The site on this DUF2188 domain-containing protein from Hyphomicrobiales posed a problem of mixed chemistry. Its strands offered small apolar and aromatic side chains, but lysines and arginines lay all around them, and its glycine-containing loops presented exposed backbone. A binder had to cover the apolar patches while accommodating the charges and finding partners for that backbone.

Target sequence: MSKGQHVVPSGGRWSVRSAGAKRASGTFATQEEAIADARQRARRQGTELYIHGRDGRIRERNTYTGRDPYPPKG

Starting minibinder sequence: HRSRRELIREFLEQLEDQDDDIMVLRTSPYAARIALRIIRRFARENGDVTVNLTPEGGEAFIFIHASSVEVLNRLIRNLRRRFRRLLQ

All structures here were predicted, and every effect on binding was judged from those models rather than measured.

At the start, the binder's first strand hydrogen-bonded through V24 to the backbone of target G20. In the preceding loop, binder D19 and D20 formed salt bridges with target R23 and R17, respectively, while F61 and F63 on the binder's third strand lay against the target's strands. Each step was compared with the parent, the best design up to that point.

## Step 1: position 18

Changing Q to V at position 18 left predicted binding about the same, and the edit was not kept. In this binder loop, glutamine had hydrogen-bonded to target R17 and rested against target K22. Valine kept only the K22 contact, while binder D20 gained packing against R17. The hydrogen bond therefore seemed dispensable, or was offset by the new packing.

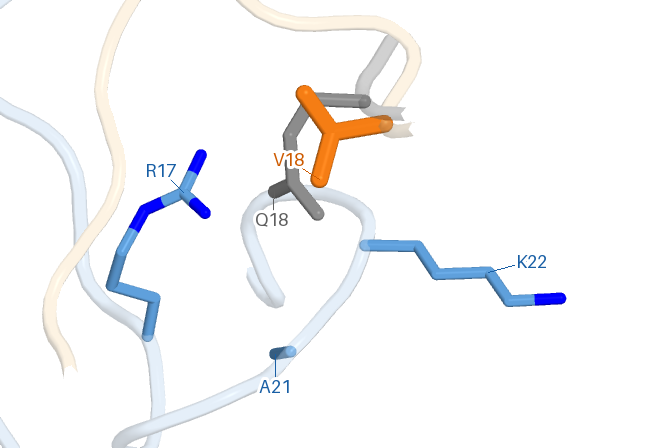
Q to V at position 18 near target R17, A21 and K22, with the old side chain gray, the new one orange and target residues blue. Dashes in these pictures mark polar contacts in a single prediction; the text follows the consensus of the predictions, so the two can differ.

## Step 2: positions 16 and 26

Two edits, E to Q at position 16 and R to E at position 26, together gave a predicted gain and made the new parent. On the binder's first strand, arginine had hydrogen-bonded to the backbone of target S2. Glutamate instead bonded to target H6 and the G4 backbone, and packed against K3, H6 and A19. An acid plausibly suited this lysine- and histidine-bearing corner better than another positive charge.

In the binder's loop, E16 had only grazed target K22, whereas Q16 lay against it and bonded to the target's G20 backbone. Binder Q18 also gained a bond to the backbone of target A21, although binder E56 lost target Y50 and binder F63 lost target H52. This step alone could not divide the credit between the edits.

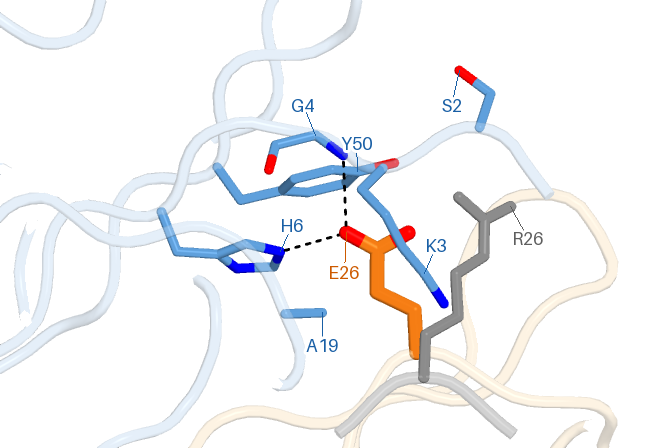
R to E at position 26, with target S2, K3, G4, H6, A19 and Y50.

## Step 3: position 10

With E to D at position 10, the prediction hardly moved, so the parent stayed. Neither acid made a lasting target contact from the binder's first helix, and shortening the side chain had little to disturb.

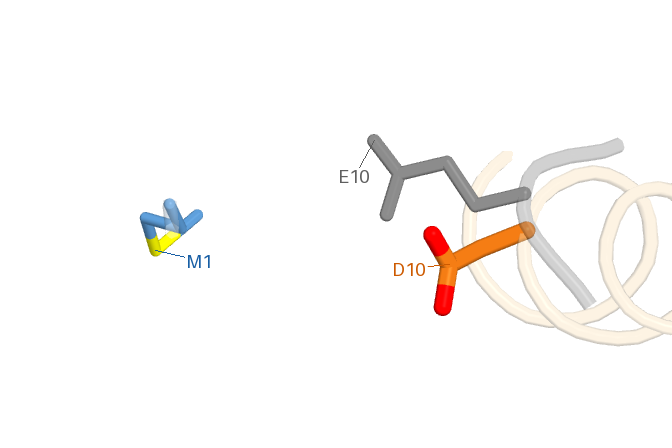
E to D at position 10, with target M1.

## Step 4: position 52

The edit N to H at position 52 was neutral in the prediction and was set aside. On the binder's second strand, asparagine had hydrogen-bonded to target R57 and the D55 backbone. Histidine kept the D55 bond and the packing on R57, but exchanged the R57 bond for contact with target G56, apparently an even trade.

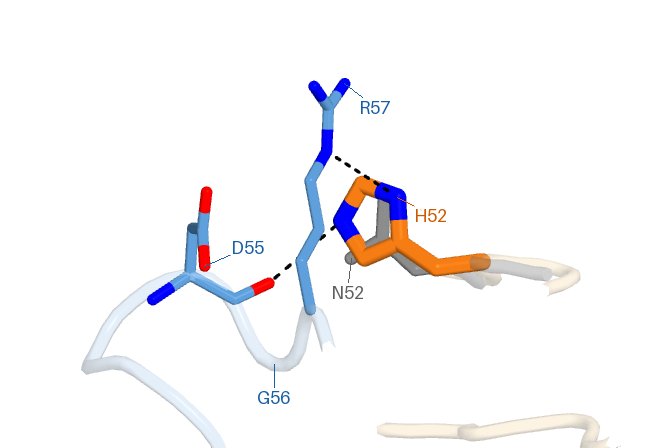
N to H at position 52, beside target D55, G56 and R57.

## Step 5: position 25

Replacing L with K at position 25 brought a large predicted loss and was rejected. Leucine, on the binder's first strand, had only brushed target A19 and G20, and lysine just brushed G20. Binder F63 regained target H52, but binder Q16 and Q18 lost their hydrogen bonds to the target. The direct contacts were too slight to explain the loss; leucine may have supported the binder's own fold, which a charged residue would do poorly.

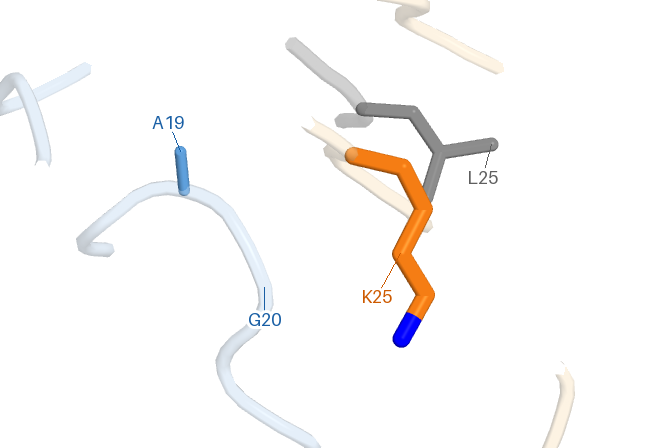
L to K at position 25, near target A19 and G20.

## Step 6: position 17

A predicted loss followed D to I at position 17, and the parent was retained. The aspartate had scarcely reached target K22, and isoleucine found no steady partner. The binder also docked differently. Aspartate may have helped shape its loop, but the local contacts did not account for the move.

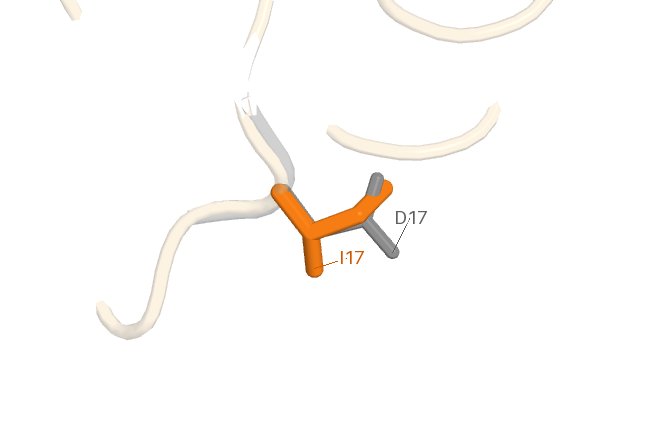
D to I at position 17, with the old binder laid onto the new pose and no target residue close enough to draw.

## Step 7: positions 10 and 19

Combining E to N at position 10 with D to R at position 19 produced a large predicted loss, and both edits were dropped. Binder position 10 remained clear of the target. At loop position 19, arginine preserved the backbone bond to target K22 and the packing on K22 and R23, but the salt bridge to R23 became a close approach of like charges. Binder Q16 also lost its bond to target G20. Repulsion was the likelier cause, although the charge reversal was not tested alone.

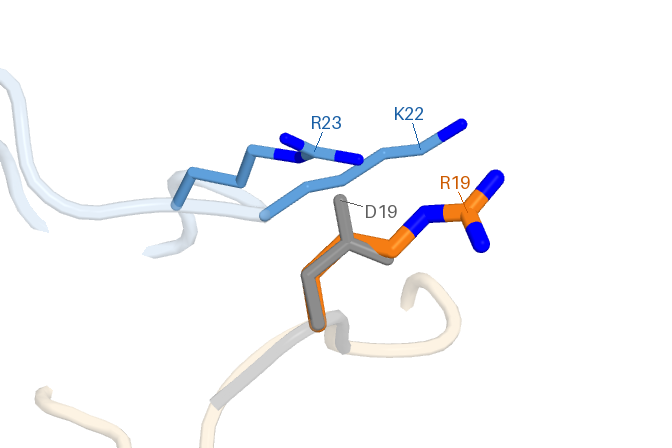
D to R at position 19, beside target K22 and R23.

## Step 8: position 63

The edit F to G at position 63 caused a large predicted loss and was discarded. From the binder's third strand, the phenyl ring had covered target V8, P9 and G56. Glycine held none of these contacts, presumably leaving an apolar patch bare, and may also have loosened the strand.

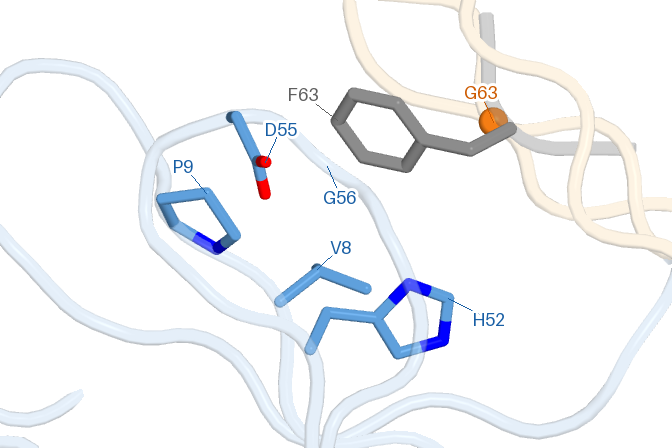
F to G at position 63, with target V8, P9, H52, D55 and G56.

## Step 9: position 63

For F to N at position 63, the predicted loss was also large, and phenylalanine stayed. Asparagine touched target G56 and hydrogen-bonded to its backbone and to target H52, but reached neither V8 nor P9. Binder N52 also lost its packing on target R57. The new polar bonds evidently could not replace the apolar cover.

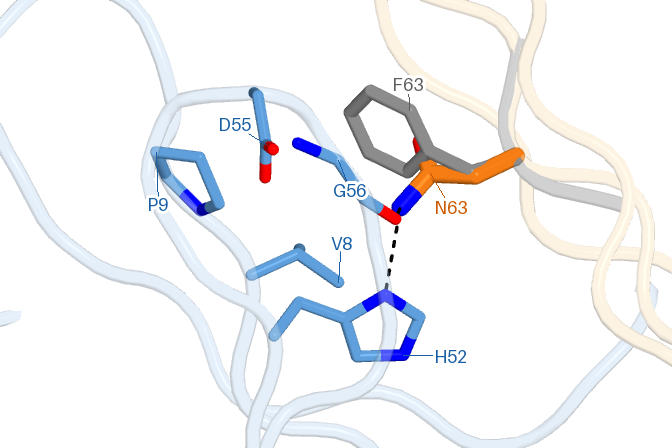
F to N at position 63, with target V8, P9, H52, D55 and G56.

## Step 10: position 63

Changing F to P at position 63 led to a large predicted loss and was not carried forward. Proline retained only target G56. Farther away, binder Q18 lost its bonds to target R17 and A21, and binder E26 came off target K3. Besides being short, proline lacks a backbone NH, so it may have distorted the binder's sheet.

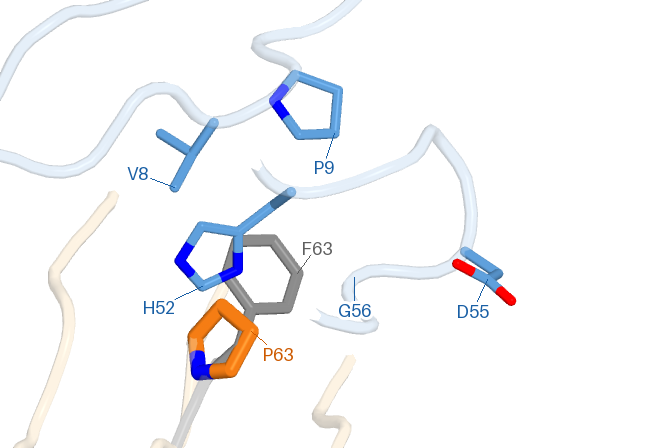
F to P at position 63, with target V8, P9, H52, D55 and G56.

## Step 11: position 63

With F to H at position 63 came a predicted loss, milder than the previous three but enough to keep the parent. Histidine still packed against target V8 and G56, though not P9, and binder I22 gained a backbone bond to target R17. Reaching V8 probably limited the damage, while the smaller, more polar ring made a poorer cover than phenylalanine.

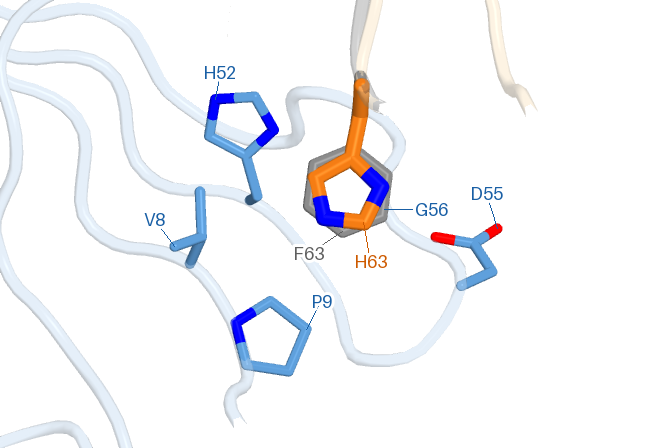
F to H at position 63, with target V8, P9, H52, D55 and G56.

## Step 12: position 16

Exchanging Q for Y at position 16 resulted in a predicted loss, so glutamine remained. Tyrosine still lay against target K22 but did not reproduce the bond to the G20 backbone. Binder Q18 and D20 also lost their bonds to the backbone of target A21 and A24, respectively. The bulky ring seemed to unsettle the fit between the two loops.

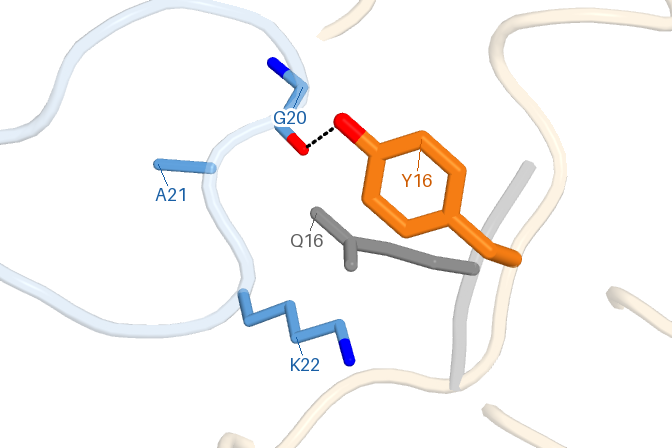
Q to Y at position 16, near target G20, A21 and K22.

## Step 13: positions 26 and 57

The pair E to L at position 26 and G to A at position 57 gave a predicted loss and was rejected. Leucine could not make glutamate's hydrogen bonds to target G4 and H6, and merely grazed A19. Binder position 57, in a loop, had no steady contact before or after. Binder E56 regained target Y50, but binder Q16, Q18 and D19 each lost a contact with the target's loop. Removing glutamate was the more visible cause, though an effect of alanine could not be excluded.

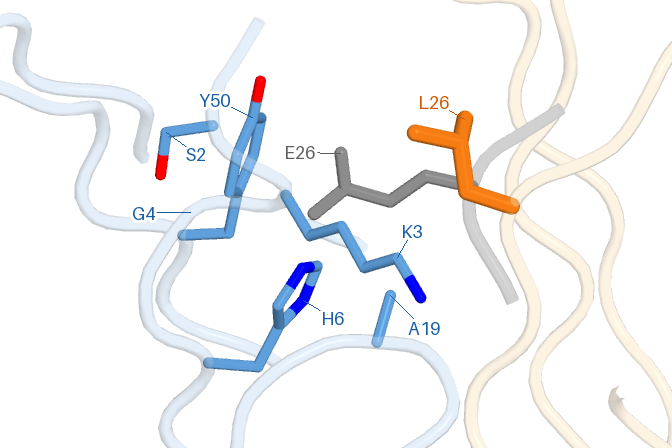
E to L at position 26, with target S2, K3, G4, H6, A19 and Y50.

## Step 14: position 26

Reverting E to R at position 26 was a predicted loss, and glutamate was kept. Arginine only skimmed target M1, S2 and A19, with no bonds to G4 or H6. Binder Q16 and Q18 again lost their bonds to the target's backbone. Because Q16 was still present, this comparison isolated a contribution from E26 and suggested that it also helped seat the binder's loop.

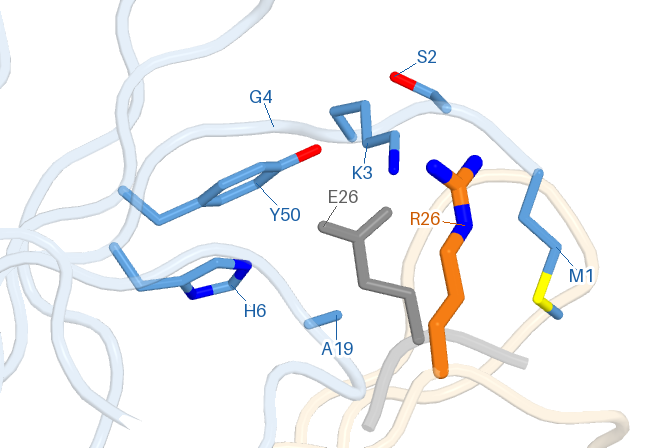
E to R at position 26, with target M1, S2, K3, G4, H6, A19 and Y50.

## Step 15: position 52

The edit N to T at position 52 yielded a predicted gain and became part of the parent. Threonine kept the bond to the target's D55 backbone and packed on G56 and R57, giving up asparagine's bond to R57. Histidine had made the same contacts without benefit, so these did not explain the gain. Threonine's branched side chain favors strand conformations and may have steadied the binder's second strand.

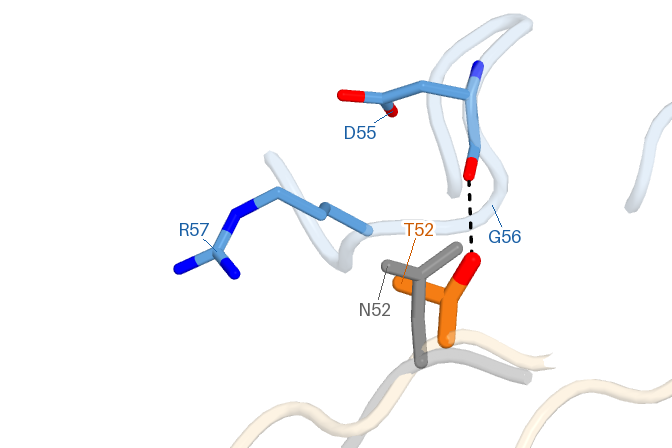
N to T at position 52, beside target D55, G56 and R57.

## Step 16: position 56

Changing E to M at position 56 brought a predicted gain, and the edit was carried forward. Glutamate, on the binder's second strand, had contacted only target R61, with which it formed a salt bridge. Methionine surrendered that bridge but packed against target Y50, I58 and R61. A flexible apolar chain covering this patch was apparently worth more than a charge pair that water could compete with.

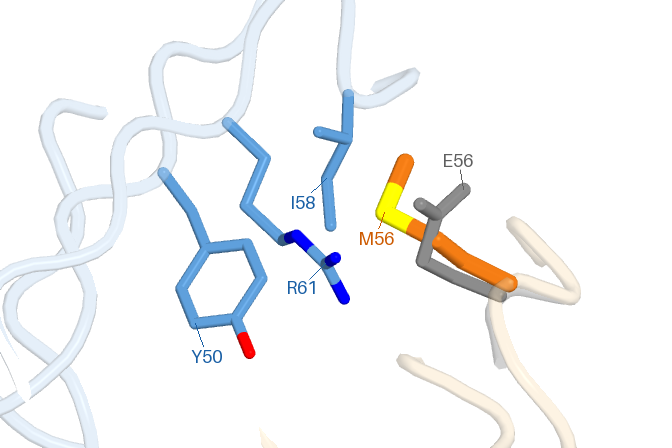
E to M at position 56, with target Y50, I58 and R61.

## Step 17: positions 19 and 63

Together, D to E at position 19 and F to L at position 63 made little predicted difference, and neither was adopted. Glutamate preserved aspartate's contacts, including the salt bridge to target R23. Leucine covered target V8 and G56 but missed P9. Binder H65 and I22 gained hydrogen bonds to target P9 and R17, respectively, while binder Q16 and Q18 lost theirs. Leucine reached the same residues as histidine had, so its apolar character may have helped, but the paired edits could have offset each other.

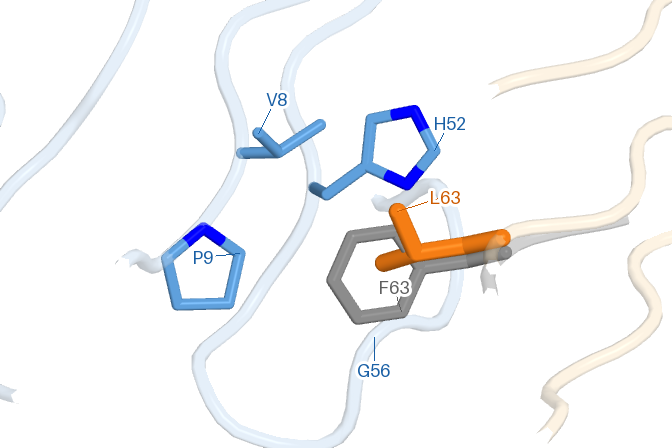
F to L at position 63, with target V8, P9, H52 and G56.

## Step 18: positions 14 and 26

The edits Q to F at position 14 and E to T at position 26 incurred a large predicted loss and were discarded. On the binder's first helix, phenylalanine packed against target A19 and G20, which glutamine had only brushed. Threonine, however, lost all of glutamate's contacts except a faint one with A19. Binder Q16 let go of target G20 and K22, and binder Q18 lost its bond to target R17. The loss fitted the other replacements of E26, although phenylalanine may have added to it by crowding the loops.

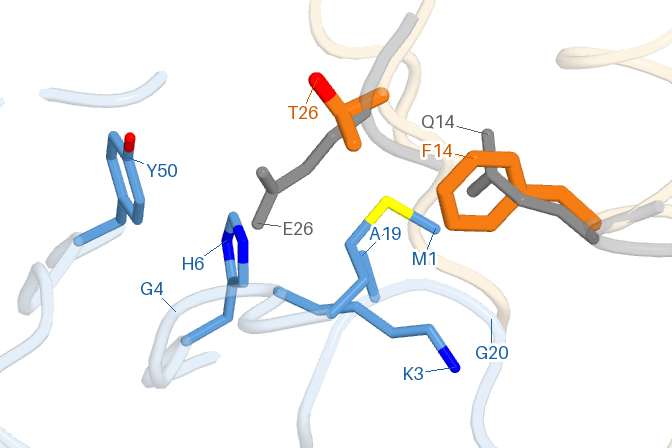
E to T at position 26 and Q to F at position 14, with target M1, K3, G4, H6, A19, G20 and Y50.

## Step 19: position 22

Predicted binding was essentially unchanged by I to E at position 22, and the parent stood. On the binder's first strand, isoleucine had packed against target S10 and R17. Glutamate stayed against S10, hydrogen-bonded to it, and made a backbone bond to R17. Binder D20 gained a backbone bond to target K22, while binder Q18 lost its bond to R17. This polar edge seemed to accept either packing or hydrogen bonding.

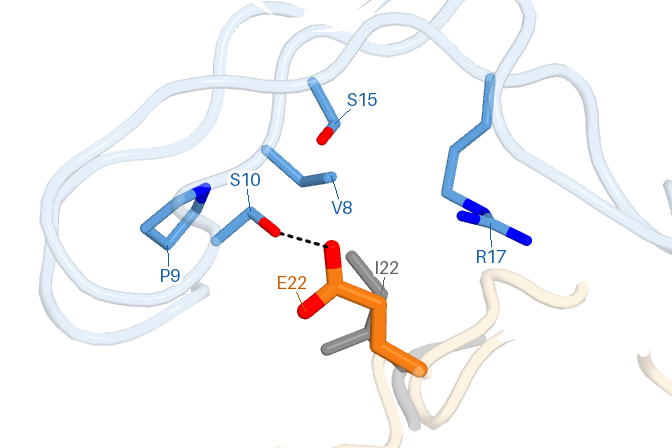
I to E at position 22, with target V8, P9, S10, S15 and R17.

## What the predictions favored

The best design was the one from step 16, carrying Q16, E26, T52 and M56. It showed a large predicted gain over the start, and its interface was modelled with confidence.

Final minibinder sequence: HRSRRELIREFLEQLQDQDDDIMVLETSPYAARIALRIIRRFARENGDVTVTLTPMGGEAFIFIHASSVEVLNRLIRNLRRRFRRLLQ

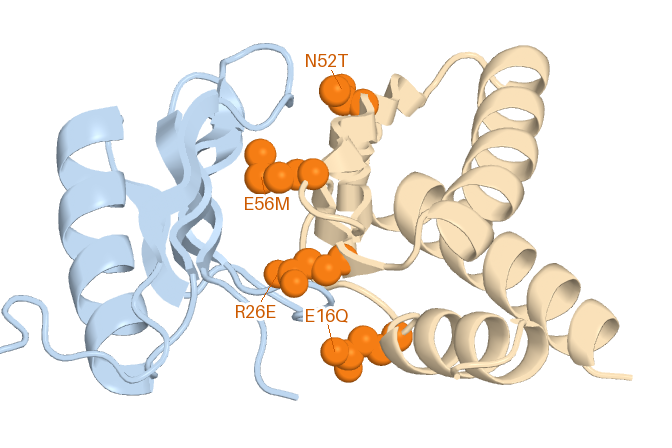
The whole final complex, with the target pale blue, the binder pale orange and the side chains that differ from the start as orange spheres.

The predictions favored apolar cover over the target's strands: phenylalanine at binder position 63 against target V8 and P9, with leucine a possible alternative, and methionine at 56 against target Y50 and I58. Binder F61 and V24 also lay in this interface but were never varied. At binder position 52, threonine was preferred beside the target's D55 to R57 loop.

Around that cover, the models favored well-placed polar groups: glutamate at binder position 26 for target G4 and H6, glutamine at 16 for the G20 backbone, and an acid at 19 facing target R23. The untested binder D20 supplied a salt bridge to target R17. Binder positions 10, 18 and 22 tolerated the single edits tried.

The predictions argued against small or polar residues or proline at binder position 63, tyrosine at 16, replacing E26, and probably a positive charge at 19. They also favored keeping binder L25 and D17, which mattered despite having almost no contact with the target.